The target is the methylated-DNA-[protein]-cysteine S-methyltransferase DNA binding domain-containing protein from Corynebacterium.

Target sequence: MEGVPPRSEKAKANVERVQALVQSIPPGNVTTYGEIGKATGVGARYVGWVMRVHGADLPWWRVLRADGSPHDPERVWPRWEDEGIGRLASGKADMRAHGLDARDLRALVGRKED

Starting minibinder: MEEEARELLEKYKEEFMPGEFDPEEYYRIFEYILENSELAERLLEKALEFAAAKEAGDEDAAEDALMEVLNIFDEAEAELEAEQ

Structure prediction before any mutation:
């Protein structure tokens, strides 16, 4: 029966907010699933799922685990080199130099929506 | 309640433990959830909603329930980290 409740609109809105935020991350910067979650009002693990299912055309190499490690290093590291994102000896991103927190992320979206 | 929650976690681990996160982290957080009866009851409720939606082919309801399952894991992780 059609007429599915507002939940489908809520889920669509959540996906679109995550997508817009990720798209706003500038080249040369990175963030984490957790910081995106804080900025968009959803959980970090849901953000990870959104990125896997809905993120193929987004700058996925800029979205990292909490410790700065990439999900798929062999695909991510060349993209970091192209953008000047520093890599630590551990293989993780230099989060002090390149990381954006939730406050930074909200500022990016707020500026665009102004 | 614990046994049912464990069965659902294993049945739907592809959905509940997306590869962007370390599976060992999920299991650690899950055990914490089971030690907190309020979190455990919420997790079971939402996992059952997810299972029912999947069986019904209701993709939107399944995604909504999945979001809530994953949010419970995130809430539990935050509590665990705060306790150090």
């Amino acid at each position: 029966m059609e007429g599915v409740p507002p939940r489908s609109e809520k889920a669509k809105a959540n996906v679109e907010r995550v997508q817009a935020l990720v798209q706003s991350i500038p080249p040369g910067n990175v963030t984490t699933y957790g910081e995106i979650g804080k900025a968009t009002g959803v959980g970090a693990r849901y953000v990870g799922w959104v990125m896997r299912v809905h993120g193929a055309d987004l700058p996925w190499w800029r979205v990292l685990r909490a410790d700065g490690s990439p999900h798929d290093p062999e695909r991510v590291w060349p993209r970091w080199e192209d953008e000047g994102i520093g890599r630590l000896a551990s293989g993780k991103a230099d989060m002090r130099a390149h990381g954006l927190d939730a406050r930074d992320l909200r500022a990016l979206v707020g500026r665009k929506e102004d | 309640m614990e046994e049912e929650a464990r069965e659902l976690l294993e049945k739907y681990k592809e959905e509940f433990m997306p590869g962007e996160f370390d599976p060992e982290e999920y299991y650690r957080i899950f055990e914490y959830i089971l030690e907190n009866s309020e979190l455990a009851e919420r997790l079971l409720e939402k996992a059952l909603e997810f299972a029912a939606a999947k069986e019904a082919g209701d993709e939107d309801a399944a995604e909504d329930a999945l979001m809530e399952v994953l949010n419970i894991f995130d809430e539990a992780e935050a509590e665990l980290e705060a306790e150090q």

Every structure here is a prediction, and every effect on binding is calculated rather than measured.

What does D74L do in the binder's helix 4? The variant scores far below the starting design, its parent. D74 forms a salt bridge with the target's R45 and hydrogen bonds to the backbone of target A44 and R45. Leucine can do neither, which probably explains why no reliable binding pose emerges.

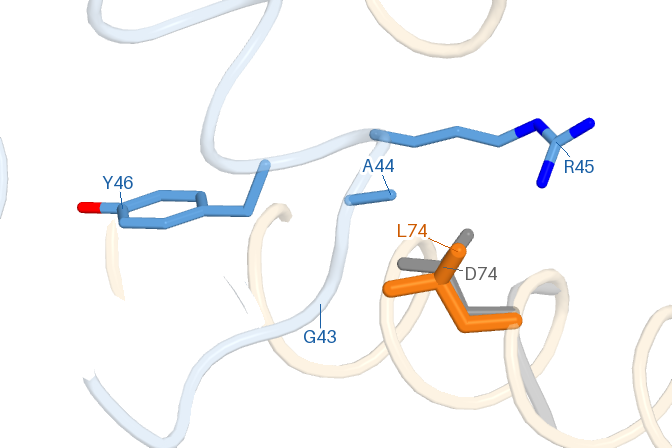
D74L laid onto the parent's pose near target G43, A44, R45 and Y46, with the old side chain gray, the new one orange and target residues blue. In every panel, a dashed line is a polar contact in that particular model; a bond that most other predictions lack is treated as absent in the text.

How does N71G, in the same helix, compare? It scores about level with the parent, which stays. N71 only grazes the target's G43, and glycine makes no lasting contact, so there seems to be little to lose here.

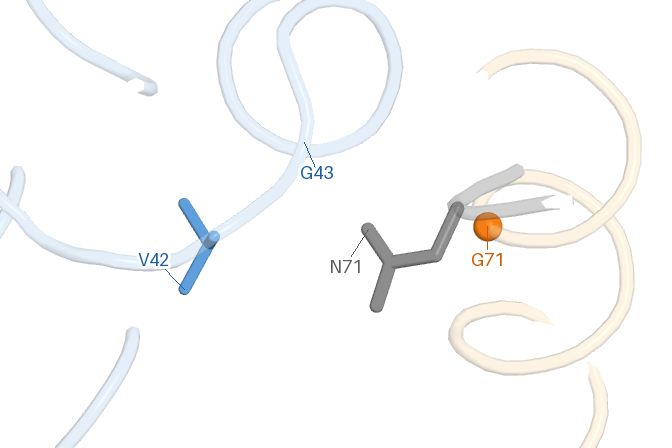
N71G beside target V42 and G43.

And L70R, one residue earlier? This variant scores far below the parent. L70 rests against the target's R45, Y46 and W49, whereas the arginine variant cannot be placed with confidence. A long, positive side chain probably fits poorly between aromatic rings and another arginine.

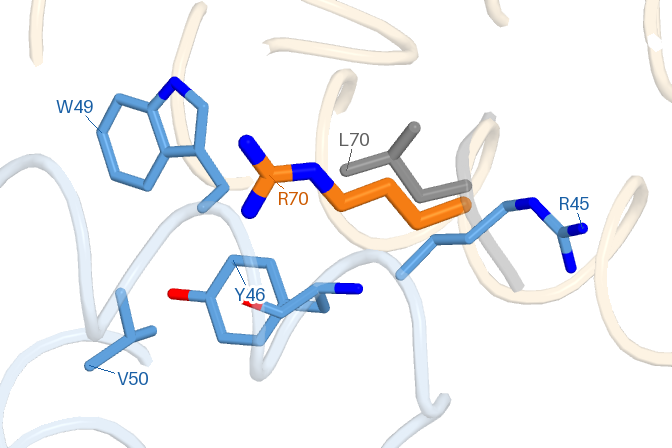
L70R laid onto the parent's pose near target R45, Y46, W49 and V50.

What if that position takes L70A? The score is essentially unchanged, and leucine stays. Alanine still touches the target's R45 and W49, though it no longer reaches Y46. The site appears to tolerate a smaller nonpolar residue much better than a large positive one.

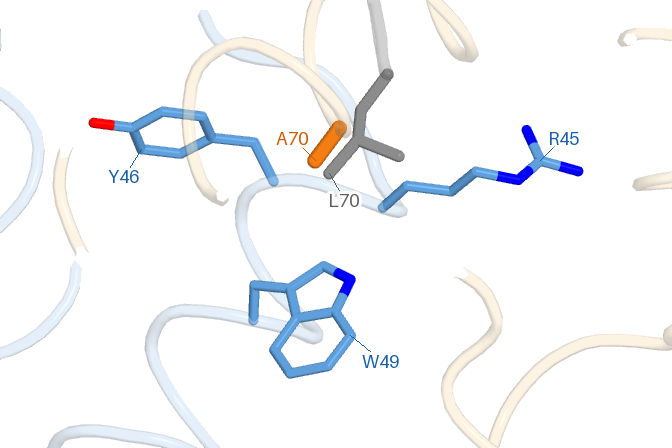
L70A with target R45, Y46 and W49.

How does D74A fare? It scores far below the parent. As with leucine, no dependable pose is found. Since small and large nonpolar replacements both fare badly, the likely cause is the missing carboxylate, which pairs with target R45 and accepts hydrogen bonds from the nearby backbone.

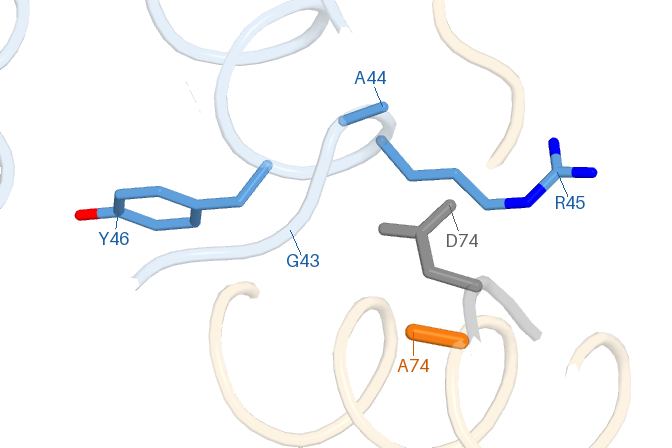
D74A near target G43, A44, R45 and Y46.

What comes of M17D+E63V+M67A, spanning the loop after helix 1 and helix 4? The combination scores above the parent and replaces it. V63 lies against the target's W49 as glutamate did, and A67 keeps methionine's contact with target Y46. Position 17 has no stable contact before or after. Elsewhere, binder E20 gains a hydrogen bond to target Y33, and binder F73 meets target R45. Valine may suit the tryptophan ring better than a charged residue does, but no single mutation can be credited.

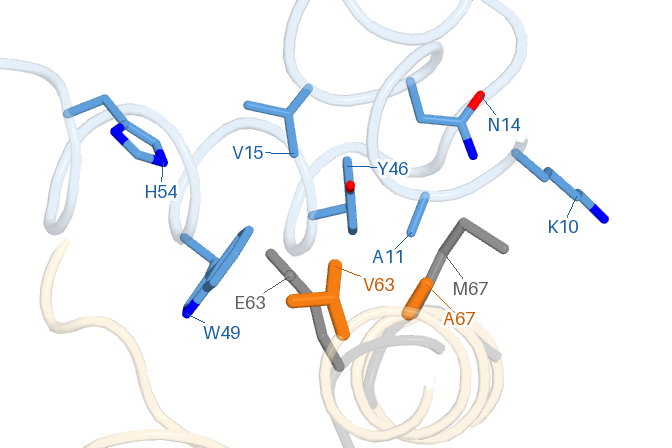
E63V+M67A near target A11, Y46 and W49.

Where does F21Y, in the loop, leave this new parent? The variant scores below it. F21 packs against the target's A44 and R45. Tyrosine keeps the R45 contact and hydrogen bonds to the A44 backbone, but binder E20 loses its bond to target Y33. Accommodating the hydroxyl may disturb the neighboring loop residue.

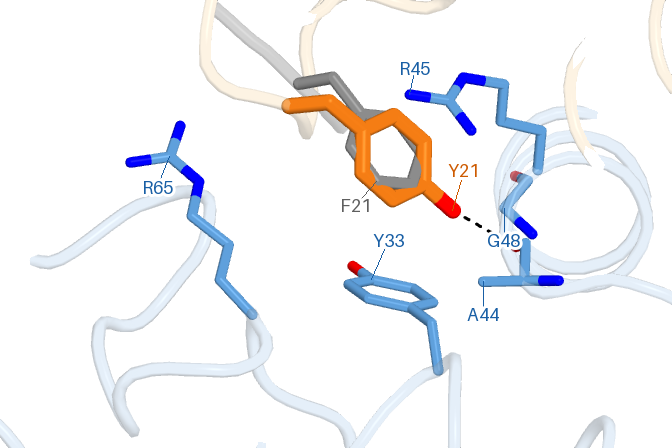
F21Y among target Y33, A44, R45, G48 and R65.

What is the effect of E77R, late in helix 4? The score drops far below the parent's. E77 forms a salt bridge with the target's R45, and reversing the charge leaves no trustworthy pose. Repulsion probably takes the place of attraction.

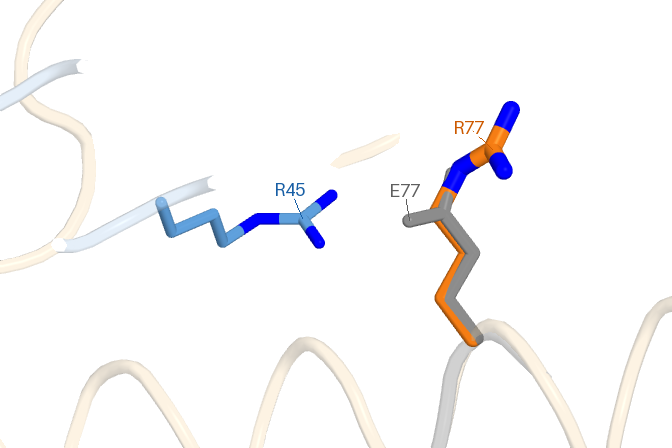
E77R laid onto the parent's pose beside target R45.

How does G19S+E20D+L66R, in the loop and helix 4, perform? It scores far below the parent. Position 19 loses its backbone hydrogen bond to the target's H71. E20 had bonded to target Y33 and, through its backbone, to R65, but D20 merely brushes H71. R66 touches target W49 as leucine did, while binder V63 loses that contact. The loop seems to have slipped, though the responsible mutation cannot be singled out.

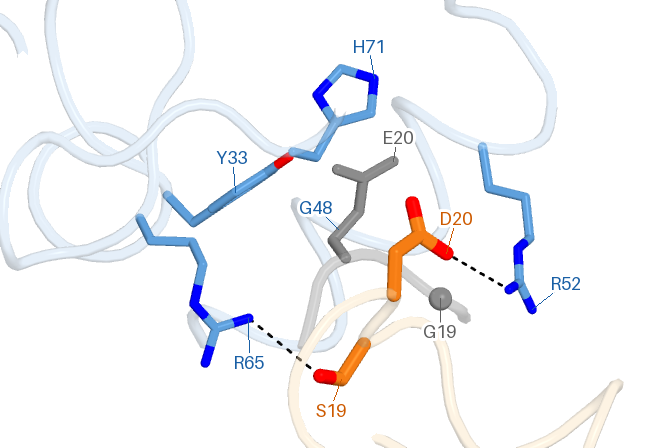
G19S+E20D near target Y33, G48, R52, R65 and H71.

What about A61T in helix 4? This scores below the parent. Alanine and threonine both just skim the target's R7, so the local contacts do not explain the drop. Farther away, binder E20 loses its backbone hydrogen bond to target R65, perhaps reflecting a small shift in pose.

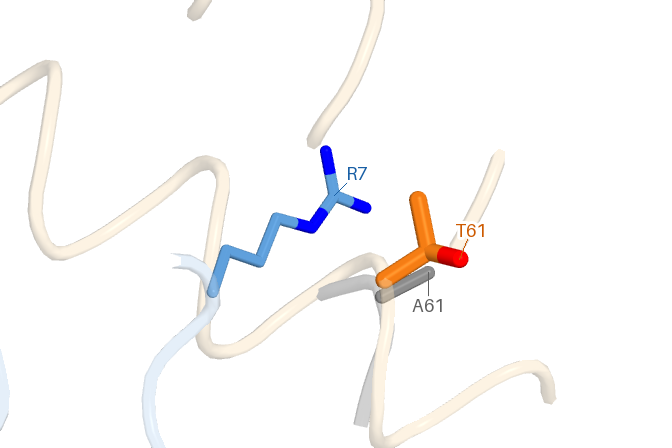
A61T beside target R7, with the old binder laid onto the new pose.

Next door, what does D60E do? The variant scores below the parent. D60 rests on the target's S8, and the longer glutamate adds a hydrogen bond to S8 and a salt bridge with target K12. However, binder D64 loses its salt bridge with target R7. The trade may be unfavorable, and new polar contacts evidently do not guarantee a better score.

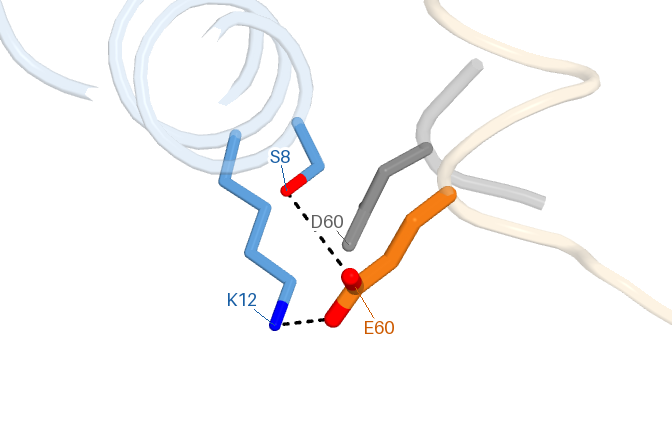
D60E with target S8 and K12.

How does Y26E, in helix 2, turn out? It scores above the parent and is carried forward. Y26 has no persistent target contact in the parent, whereas glutamate forms a salt bridge with the target's R45, joining binder D74 and E77 around that arginine. The loop also resettles: binder D17 engages target R52, and the backbone of binder E15 bonds to target W49, while binder P18 gives up some packing. The added charge pairing is a plausible source of the gain.

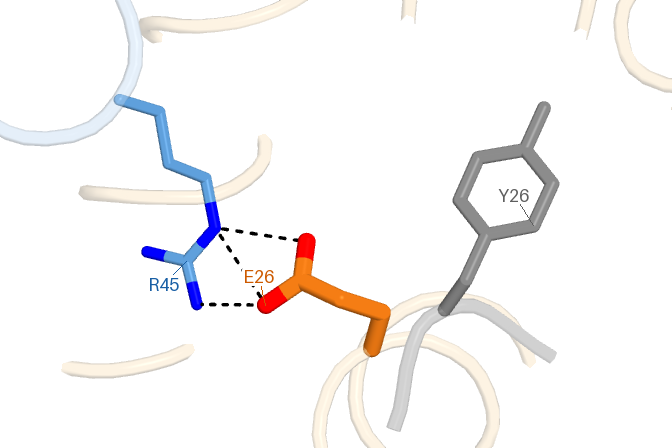
Y26E beside target R45.

What happens with E20D alone? This variant scores above the parent and becomes the new one. E20 touches the target's Y33 and H71, and its backbone bonds to target R65. Aspartate keeps these contacts and adds a hydrogen bond to Y33 and a salt bridge with R65. The shorter side chain apparently positions the carboxylate better. Its poor showing alongside G19S and L66R may therefore reflect those mutations or the earlier parent.

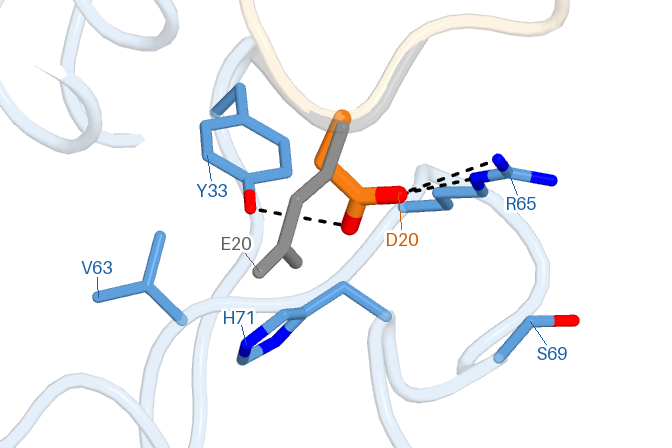
E20D among target Y33, R65, S69 and H71.

How does D17L+D20Q+E26G, across the loop and helix 2, compare? Its score falls far below the parent's. The binder's salt bridges from D17 to target R52, D20 to target R65 and E26 to target R45 all disappear. L17 and G26 make no lasting contact, although Q20 finds the target's G48 and R52. Lost charge pairing is a likely cause, but each mutation's share is unknown.

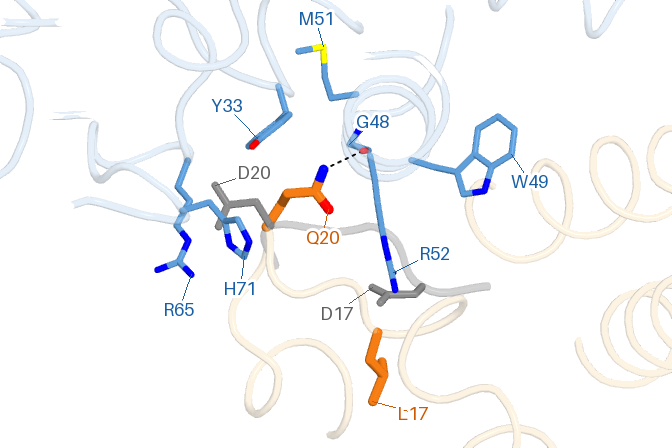
D17L+D20Q near target Y33, G48, W49, R52, R65 and H71.

What does D20Q+Y32F+D64E yield? The variant scores below the parent. Q20 retains the hydrogen bond to the target's Y33 but cannot form a salt bridge with R65. Position 32, in helix 2, stays off the interface. In helix 4, E64 pairs with target R7, which D64 only grazed, while binder V63 and L66 lose contact with target Y46. The new pairing may not offset these losses, though the mutations cannot be judged separately.

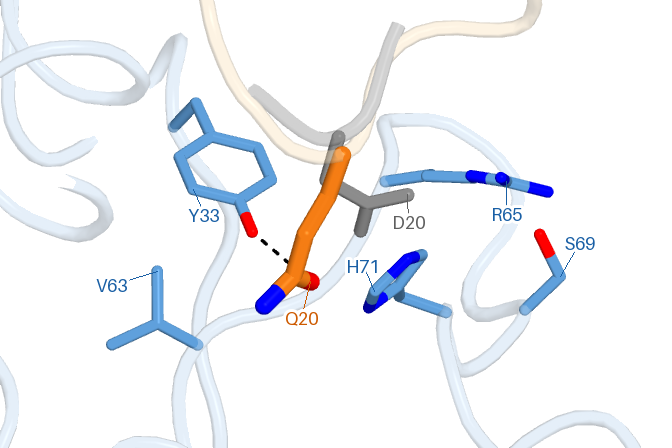
D20Q among target Y33, R65, S69 and H71.

And E26L+L66M+N71H, in helices 2 and 4? This combination scores far below the parent. No convincing pose is predicted, so only the old contacts offer clues: E26 pairs with the target's R45, L66 packs against target Y46 and W49, and N71 is peripheral. Removing the acid is a reasonable suspect, but the other mutations could contribute.

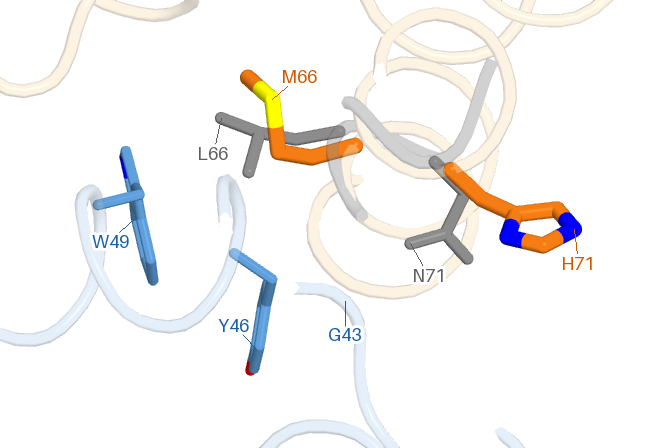
L66M+N71H laid onto the parent's pose near target G43, Y46 and W49.

Where does E26Q+V63E+N71F, in the same helices, land? It scores far below the parent. Q26 keeps only a hydrogen bond to the target's R45 in place of the salt bridge. V63 had packed against target A11, Y46 and W49, but glutamate touches just W49, and F71 hardly reaches target V42. Binder D17 also loses its backbone bond to target R52. Weaker charge pairing and poorer nonpolar packing may both matter.

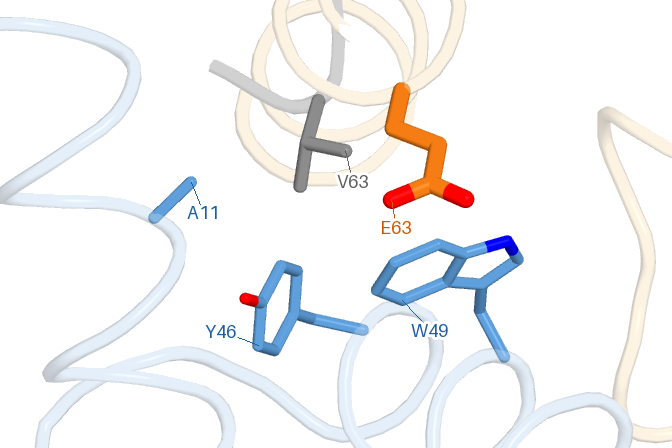
V63E with target A11, Y46 and W49.

What does E15Y do near the end of helix 1? The score comes in below the parent's. Either residue bonds to the target's W49 through its backbone, so the ring adds no contact, and binder L66 loses its packing on target Y46. The contacts give no clear explanation, though losing an acid near a positively charged surface may play a part.

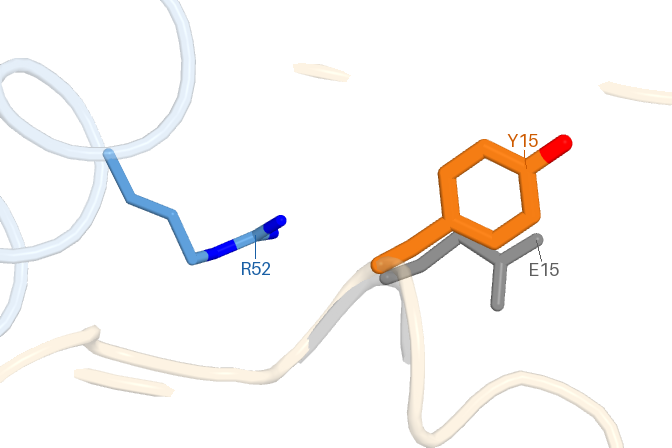
E15Y near target R52.

How does D17V fare in the loop? It scores far below the parent, which is retained. D17 holds the target's R52 through a salt bridge and a backbone hydrogen bond, whereas valine makes no stable contact. The backbone bonds from binder E15 and P18 to target W49 vanish too, suggesting that the aspartate helps seat this whole stretch.

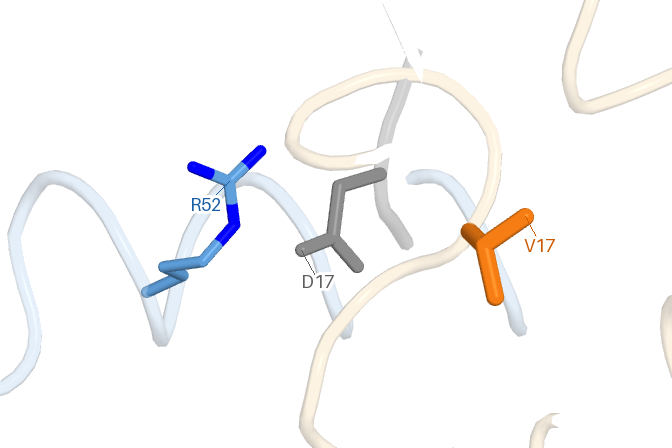
D17V beside target R52.

The best design overall carries M17D+E20D+Y26E+E63V+M67A. It scores far above the starting design, and its interface is predicted with confidence.

Final sequence: MEEEARELLEKYKEEFDPGDFDPEEEYRIFEYILENSELAERLLEKALEFAAAKEAGDEDAAVDALAEVLNIFDEAEAELEAEQ

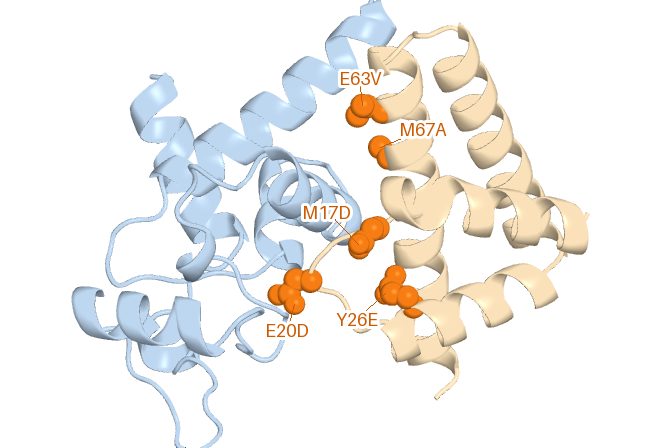
The whole final complex, with the target pale blue, the binder pale orange and side chains that differ from the start as orange spheres.

Above all, the predictions favor acidic side chains facing this target's arginines. Binder E26, D74 and E77 surround target R45, with D74 also bonding to the backbone of target A44 and R45. In the loop, aspartate is favored at 17 for target R52, and at 20 for target R65 and Y33. Binder F21, which packs against target Y33, A44 and R45, is preferred to tyrosine.

Against the target's Y46 and W49, the predictions favor a nonpolar face on helix 4, formed by binder V63, L66, A67 and L70, with alanine also tolerated at 70. The evidence at 63, 66 and 67 is less direct, since those positions change only in combinations.

The changes to avoid are arginine at binder positions 70 or 77, nonpolar replacements for D17 or D74, and probably any loss of the charge at 20 or 26. Larger side chains at 15, 60 and 61 also score lower, even when, as at 60, they add contacts.